Scientist: The target is a bacterial nuclear transport factor 2 family protein, possibly just one domain of it: MKTTFTAKSVALITLFVFGCTHSTSITESEVIKAINNFFSALDVEKFDRNRVADLVTNDFRIYEMENDFTLEQFFEYVDSQSQGLSATSWELSNYTVSIDEHSAHVHYSNKGEFVMTDDKGNEKTLHIEWLESAYFVQENGVLKLKFLHSDDITKENSTDSE

The starting design is a minibinder of 73 residues: EFEFLLRRLFRREGYRVTIYEDGKYIIFRIEYRRKTPALSDDDKEFLEFFANLKKQRRPGAEVVIEFVEVEDE

A model of the two together, with the target as the first chain:
């Protein structure tokens, strides 16, 4: 008698598990949110290495200009270059998302704004633009950034090419 | 400091920037090709901002900016 009721309870739990797996499909909005969260976590005013590390895989790589960084190498580089930055922001646009069962890719335009302050308090605002490509894998139902590649937009590569 | 941003911004415009020290001199070596468009006024102001920052952080230093034409591929 107890065994029969336990078997029915197990079947009910099984139905909940199937419902949860149905809801774990990757969506375009989740991918776009994930890449925006990565850049938000890099904001100089809110930067936290642990918050960034939670968004990426253990084997994360970023290719940027002539560099191939692990996450830790990227943090060391950012620390060495960030003295005097008072504000940062990134505006991503023109997303193209490709979704597979357990992974996703997105490429997009990125406009960065960087406010620099010198030792005398003078400010200069910089605008840098990239074309970027990001690869995500799903780990335990959570999208993690595995690879990010950034290319600078040049005048020959933008819209003036003939 | 900020060398990454300078290098990235100028590379977008077709300029390769190297910054190094030689005695009291801080050298901004800026390589370009014959067909590279001229820097905008905003880019020149940015370069001057960086040059002034380097001088602020090393009193007594002299900043030298060298524009060097390099060979096409």
């Amino acid at each position: 008698m107890k065994t029969t009721f336990t078997a029915k309870s197990v079947a009910l739990i099984t139905l909940f598990v199937f419902g949860c797996t149905h809801s774990t499909s990757i969506t375009e909005s989740e991918v776009i949110k994930a890449i925006n969260n990565f850049f938000s976590a890099l904001d100089v005013e809110k930067f936290d290495r642990n918050r960034v590390a939670d968004l990426v895989t253990n084997d994360f790589r970023i290719y940027e200009m002539e560099n191939d960084f692990t996450l830790e190498q990227f943090f060391e580089y950012v620390d060495s270059q960030s003295q005097g930055l008072s504000a940062t922001s990134w505006e991503l646009s023109n997303y193209t998302v490709s979704i597979d069962e357990h992974s996703a890719h997105v490429h997009y335009s990125n406009k960065g704004e960087f406010v620099m302050t010198d030792d005398k308090g003078n400010e200069k605002t910089l605008h840098i633009e990239w074309l970027e490509s990001a690869y995500f894998v799903q780990e335990n139902g959570v999208l993690k950034l595995k690879f990010l590649h950034s290319d600078d937009i040049t005048k020959e590569n933008s819209t003036d090419s003939e | 400091e900020f060398e990454f941003l300078l290098r990235r911004l100028f590379r977008r415009e077709g300029y390769r920037v190297t910054i190094y020290e030689d005695g009291k001199y801080i050298i901004f070596r800026i390589e370009y090709r014959r067909k590279t468009p001229a820097l905008s006024d905003d880019d020149k102001e940015f370069l001057e901002f960086f040059a002034n920052l380097k001088k602020q952080r090393r009193p007594g230093a002299e900043v030298v900016i060298e524009f060097v034409e390099v060979e096409d591929e």

How does it sit?

Colleague: The structures and outcomes here all come from modelling, and none has been checked by experiment. The binder uses two helices. On helix 1, F4 lies against the target's Y77 and Q81, L5 meets L126, and R8 pairs with E64 and D152. On helix 2, F46 and F49 cover the target's strands around M116 and K124, while Q56 and R57 reach D118 and D119.

Scientist: The first round is F46N, in helix 2. What happens?

Colleague: Predicted affinity is higher. The phenylalanine rests against the target's M116, K124 and L126. Asparagine keeps the L126 contact and hydrogen bonds to K124, so a small polar group may suit this spot beside a lysine. The binder's F50 also reaches L126, although E45 loses its salt bridge to K124. This becomes the best design so far.

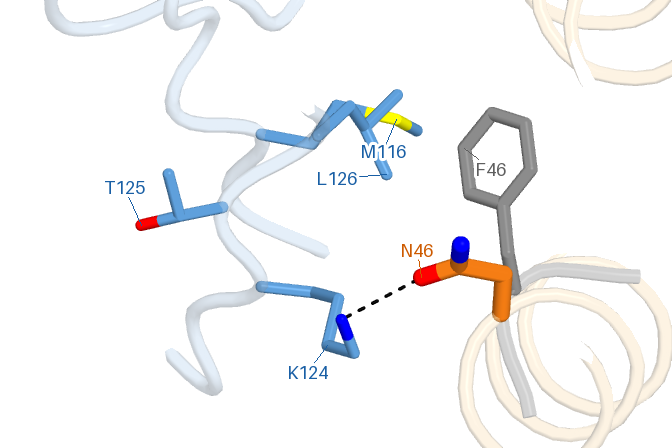
F46N beside the target's M116, K124 and L126, with the old side chain gray, the new one orange and target residues blue. Each close-up shows one of several predicted models, with close polar atoms joined by dashes; the text counts only contacts that most of the models share.

Scientist: What about Q56R, further along that helix?

Colleague: Computed binding goes down. Glutamine hydrogen bonds to the target's D118 and the backbone of D119. The variant cannot be placed reliably, so I can only infer that arginine fits this site poorly despite the nearby acids. Q56 stays.

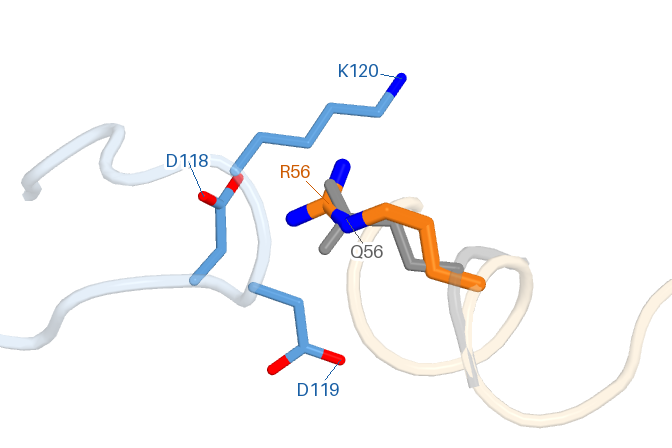
Q56R, overlaid on the earlier design's pose, near the target's D118, D119 and K120.

Scientist: And F4I, in helix 1?

Colleague: Predicted affinity is about the same. Isoleucine touches the target's Y77 and Q81 just as phenylalanine does, and the binder's L5 and R8 gain contacts with Q81. Either hydrophobic side chain seems adequate, and F4 is kept.

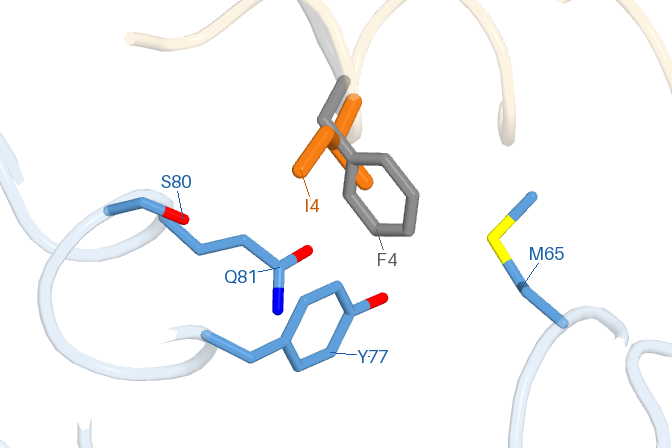
F4I with the target's M65, Y77, S80 and Q81.

Scientist: How does E13M fare, in the same helix?

Colleague: Computed binding hardly moves. Glutamate forms a salt bridge with the target's K155, which methionine only grazes, and the binder's R12 loses a hydrogen bond to the backbone of H127. Those contacts apparently contribute little. The replacement is not kept.

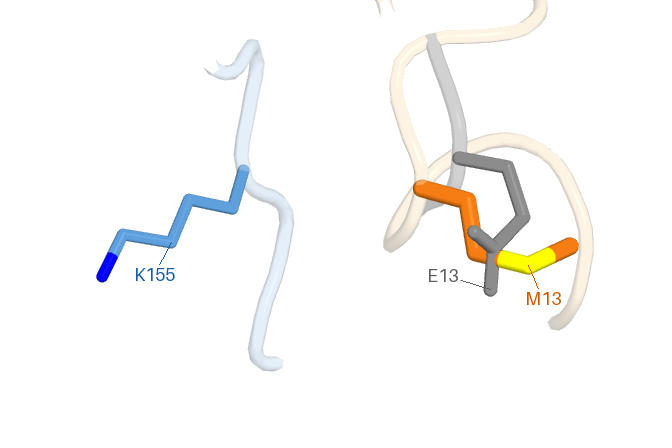
E13M beside the target's K155.

Scientist: What does N46D do?

Colleague: It is predicted to weaken binding. Asparagine hydrogen bonds to the target's K124 and touches L126, whereas the aspartate variant has no dependable pose. An acid might seem a natural partner for lysine, but a charge beside leucine may be costly to shield from water. N46 remains.

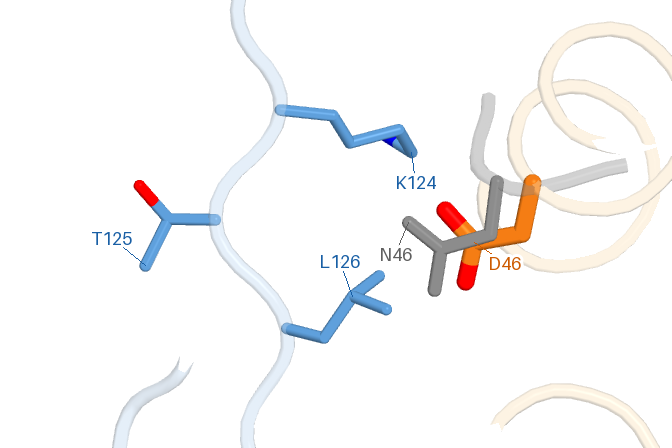
N46D with the target's K124, T125 and L126.

Scientist: And its neighbor, with E45P?

Colleague: That is predicted to destabilize the complex, so E45 stays. Both side chains merely brush the target's K124, but the binder's D42 loses its salt bridge to that lysine. Proline lacks the backbone hydrogen that helices bond with, so it plausibly distorts helix 2.

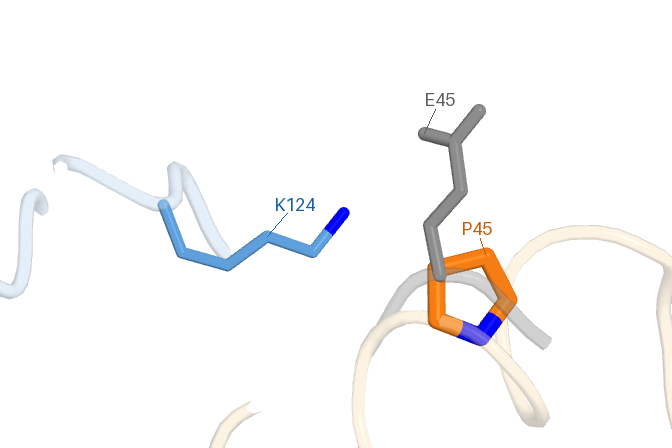
E45P near the target's K124.

Scientist: This round combines F2L, in the opening loop, with L5H, in helix 1. What follows?

Colleague: Predicted affinity is far lower, and neither is kept. Beforehand, F2 lies against the target's Q83, G84 and M116, and L5 against L126. Afterward, the pose is uncertain. Polar histidine may disrupt a hydrophobic contact, but the two effects cannot be separated.

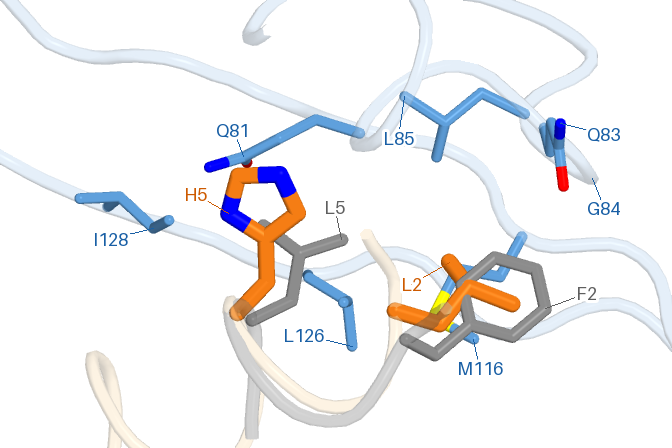
F2L and L5H, overlaid on the earlier design's pose, near the target's Q83, G84, M116 and L126.

Scientist: What comes of R57M, in helix 2?

Colleague: Computed binding goes down. Arginine makes a salt bridge with the target's D119, which neutral methionine cannot do. The variant's placement is unreliable, so the lost charge pair is only a likely explanation. R57 is retained.

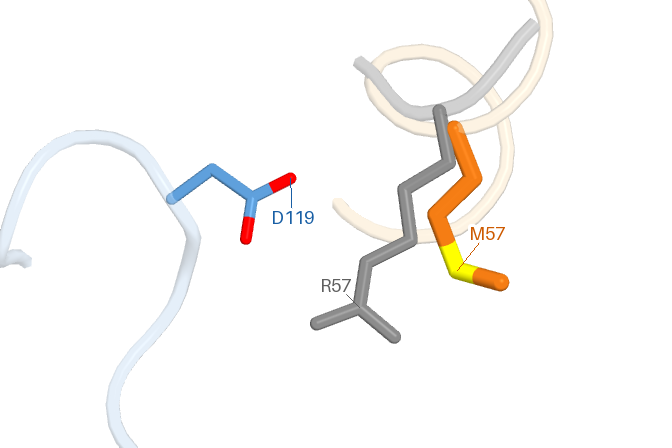
R57M, overlaid on the earlier design's pose, beside the target's D119.

Scientist: How about F2K?

Colleague: It is predicted to leave binding essentially unchanged. Lysine gives up the ring's contacts with the target's G84 and M116 and scarcely reaches Q83. F2 stays, but it seems dispensable, which casts more suspicion on L5H in the earlier pair without proving anything.

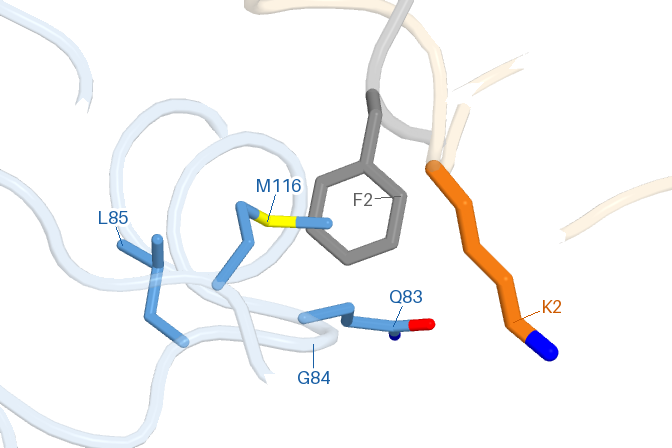
F2K with the target's Q83, G84, L85 and M116.

Scientist: What happens with F2P and R8A together?

Colleague: Predicted affinity is much higher. Proline settles against the target's L85 and M116. Alanine touches only I128, giving up arginine's salt bridges to E64 and D152, its hydrogen bond to Y77 and its contacts with M65 and W130. Meanwhile, the binder's F4 reaches F114, L5 reaches M116, and R11 takes over the pairing with D152.

Scientist: How might that work?

Colleague: Removing a long side chain may let helix 1 sit closer to the hydrophobic strands, and proline may steady the loop before it. Neither replacement can take the credit alone. Both enter the best design so far.

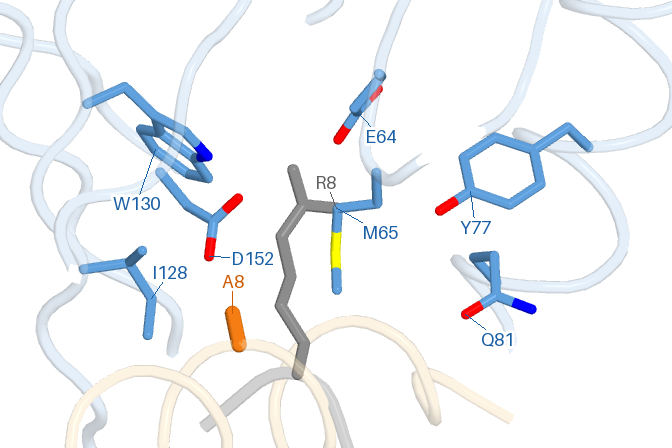
R8A with the target's E64, M65, I128, W130 and D152.

Scientist: What does F49A do, in helix 2?

Colleague: It is predicted to weaken binding. The ring spans the target's M116, D118 and N122 through K124, while alanine only skims M116 and K124. Small contact shifts at the binder's L5 and N46 apparently cannot make up for that lost surface. F49 stays.

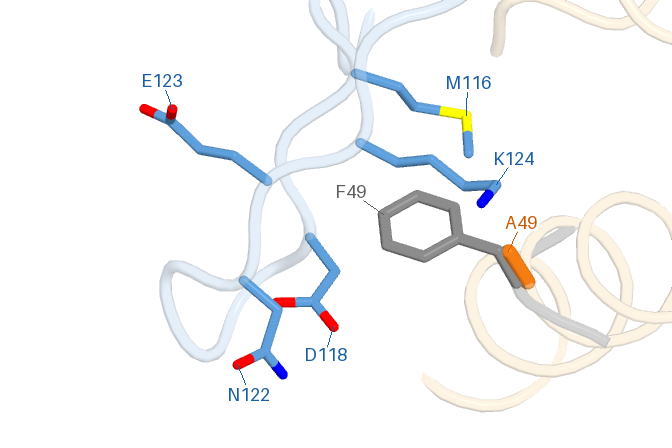
F49A with the target's M116, D118, N122, E123 and K124.

Scientist: And Q56L?

Colleague: Predicted affinity is lower. Leucine still touches the target's D118 but cannot make glutamine's hydrogen bonds to D118 and the D119 backbone, and the binder's R57 loses some contact with D119. Together with the arginine result, this suggests a need for a neutral, hydrogen-bonding side chain. Q56 remains.

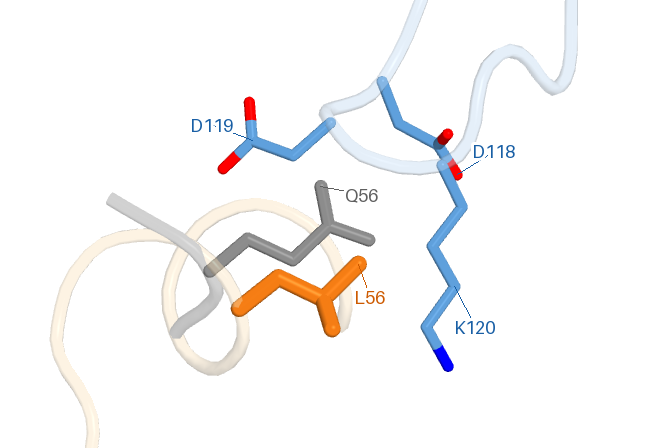
Q56L near the target's D118, D119 and K120.

Scientist: What about E13K, in helix 1?

Colleague: Computed binding goes up, making this the best design so far. The salt bridge to the target's K155 disappears, and lysine makes almost no contact there. However, the binder's R12 gains a hydrogen bond to the E129 backbone and a contact with I153, and L5 reaches I128. As with methionine, the salt bridge looks expendable. The gain may come through those neighbors, since lysine's own contacts do not explain it.

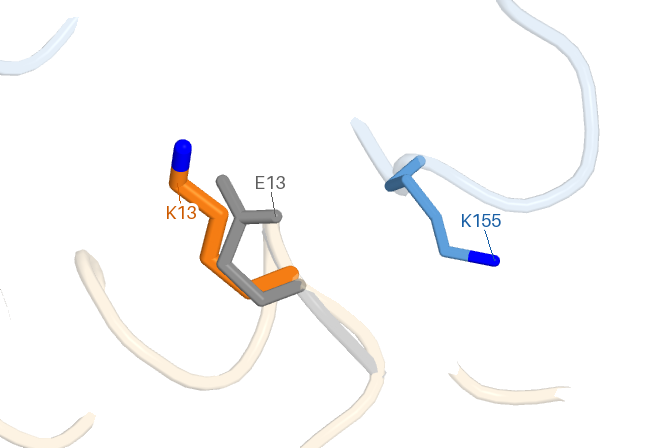
E13K beside the target's K155.

Scientist: How do R7Y and L9M fare together, both in helix 1?

Colleague: They are predicted to destabilize the complex and are dropped. Arginine and tyrosine both lie at the fringe of the interface, and methionine keeps leucine's contacts with the target's L126 and I128. Elsewhere, the binder gains contacts with Y77 and Q81, but F4 loses F114, L5 loses M116, and P37 loses K155. The helix may shift off its hydrophobic seat, though I cannot assign that to either replacement.

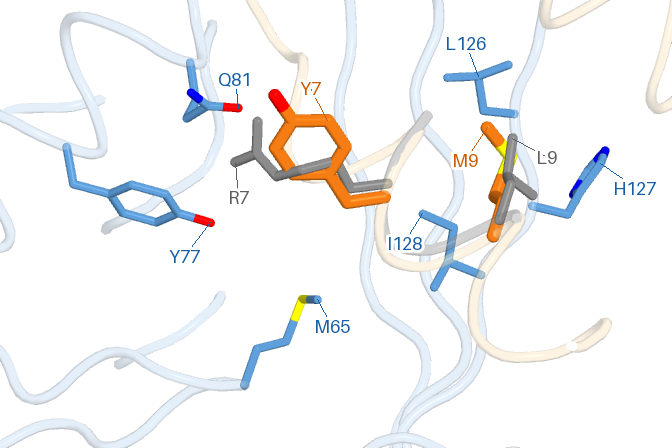
R7Y and L9M with the target's M65, Y77, Q81, L126 and I128.

Scientist: And R16H, on the binder's first strand?

Colleague: Predicted affinity holds roughly steady. Either side chain only grazes the target's E66, and contacts lost at the binder's R12, P37 and R57 have little apparent effect. The position seems peripheral, and R16 stays.

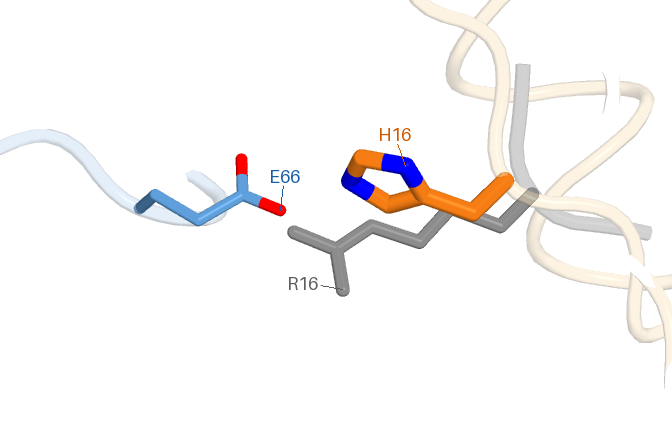
R16H near the target's E66.

Scientist: What does D42W bring to helix 2?

Colleague: Computed binding is about level. Tryptophan trades the salt bridge to the target's K124 for contact with L126. The binder's E45 also loses its pairing with K124, and R12 and F49 lose some contact. New hydrophobic surface may offset the losses, or they may matter little. D42 is kept.

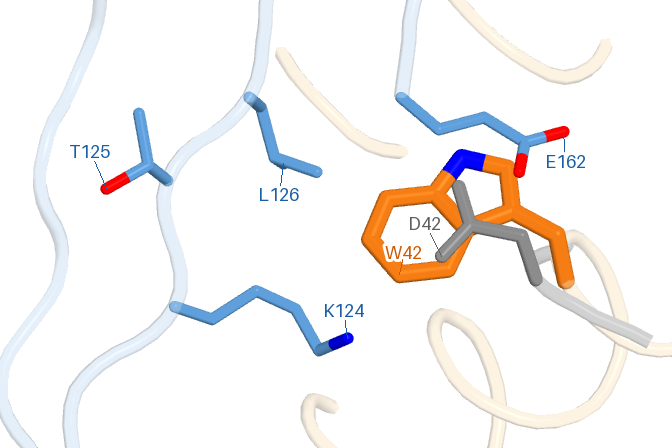
D42W with the target's K124, T125 and L126.

Scientist: And F49D?

Colleague: Predicted affinity is far lower, so it is not adopted. Aspartate forms a salt bridge with the target's K124 but abandons the ring's contacts with M116, D118, N122 and E123. The binder's R12 and P37 also lose contacts, though R7 gains a hydrogen bond to Y77. As with alanine, broad coverage is lost, and a negative charge near D118 may add to the cost.

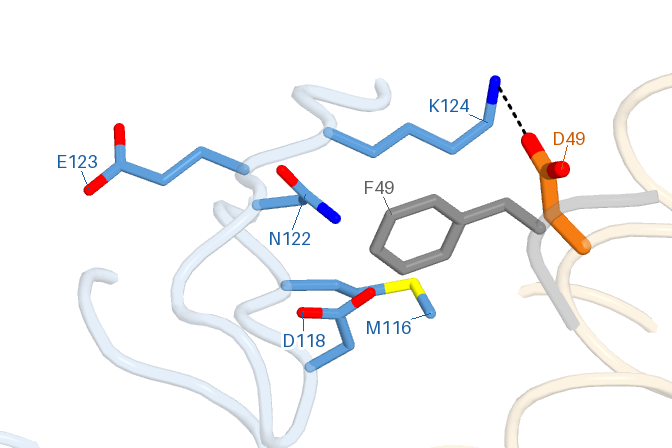
F49D with the target's M116, D118, N122, E123 and K124.

Scientist: Which design is best overall?

Colleague: The one carrying F2P, R8A, E13K and F46N. Its predicted affinity is far higher than the starting design's, and its interface is modelled with confidence. Its sequence is: EPEFLLRALFRRKGYRVTIYEDGKYIIFRIEYRRKTPALSDDDKENLEFFANLKKQRRPGAEVVIEFVEVEDE

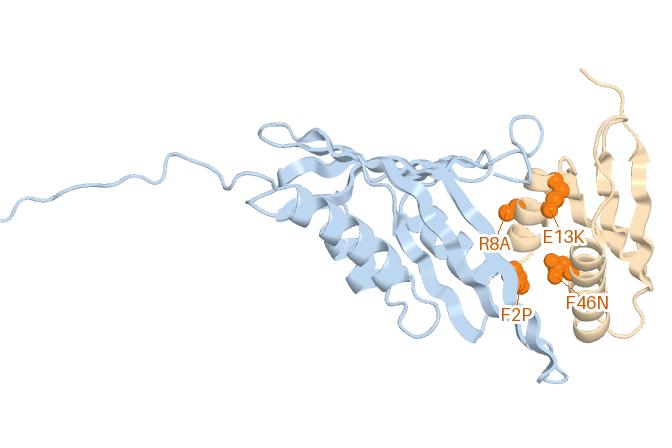
The whole final complex, with the target pale blue, the binder pale orange and side chains that differ from the start as orange spheres.

Scientist: So what does this target want from a binder?

Colleague: The predictions favor hydrophobic coverage of the target's F114, M116, L126 and I128, supplied by the binder's F4, L5, L9 and F50, with a broad side chain such as F49 spanning M116 to K124. Proline at 2 and alanine at 8 are favored as a pair. Around that core, they favor neutral amides at 46 and 56, hydrogen bonding to the target's K124 and D118, and arginine at 57 facing D119. The binder's R11 and R12 meet the acidic patch at E66 and D152, though neither is varied. Lysine is preferred at 13, while 16 and 42 appear tolerant.

The predictions argue against proline at 45, a small side chain at 49, leucine or arginine at 56, and acids at 46 or 49. A possible salt bridge is no reason in itself to choose a residue, because on this surface shape and hydrophobic fit often appear to count for more.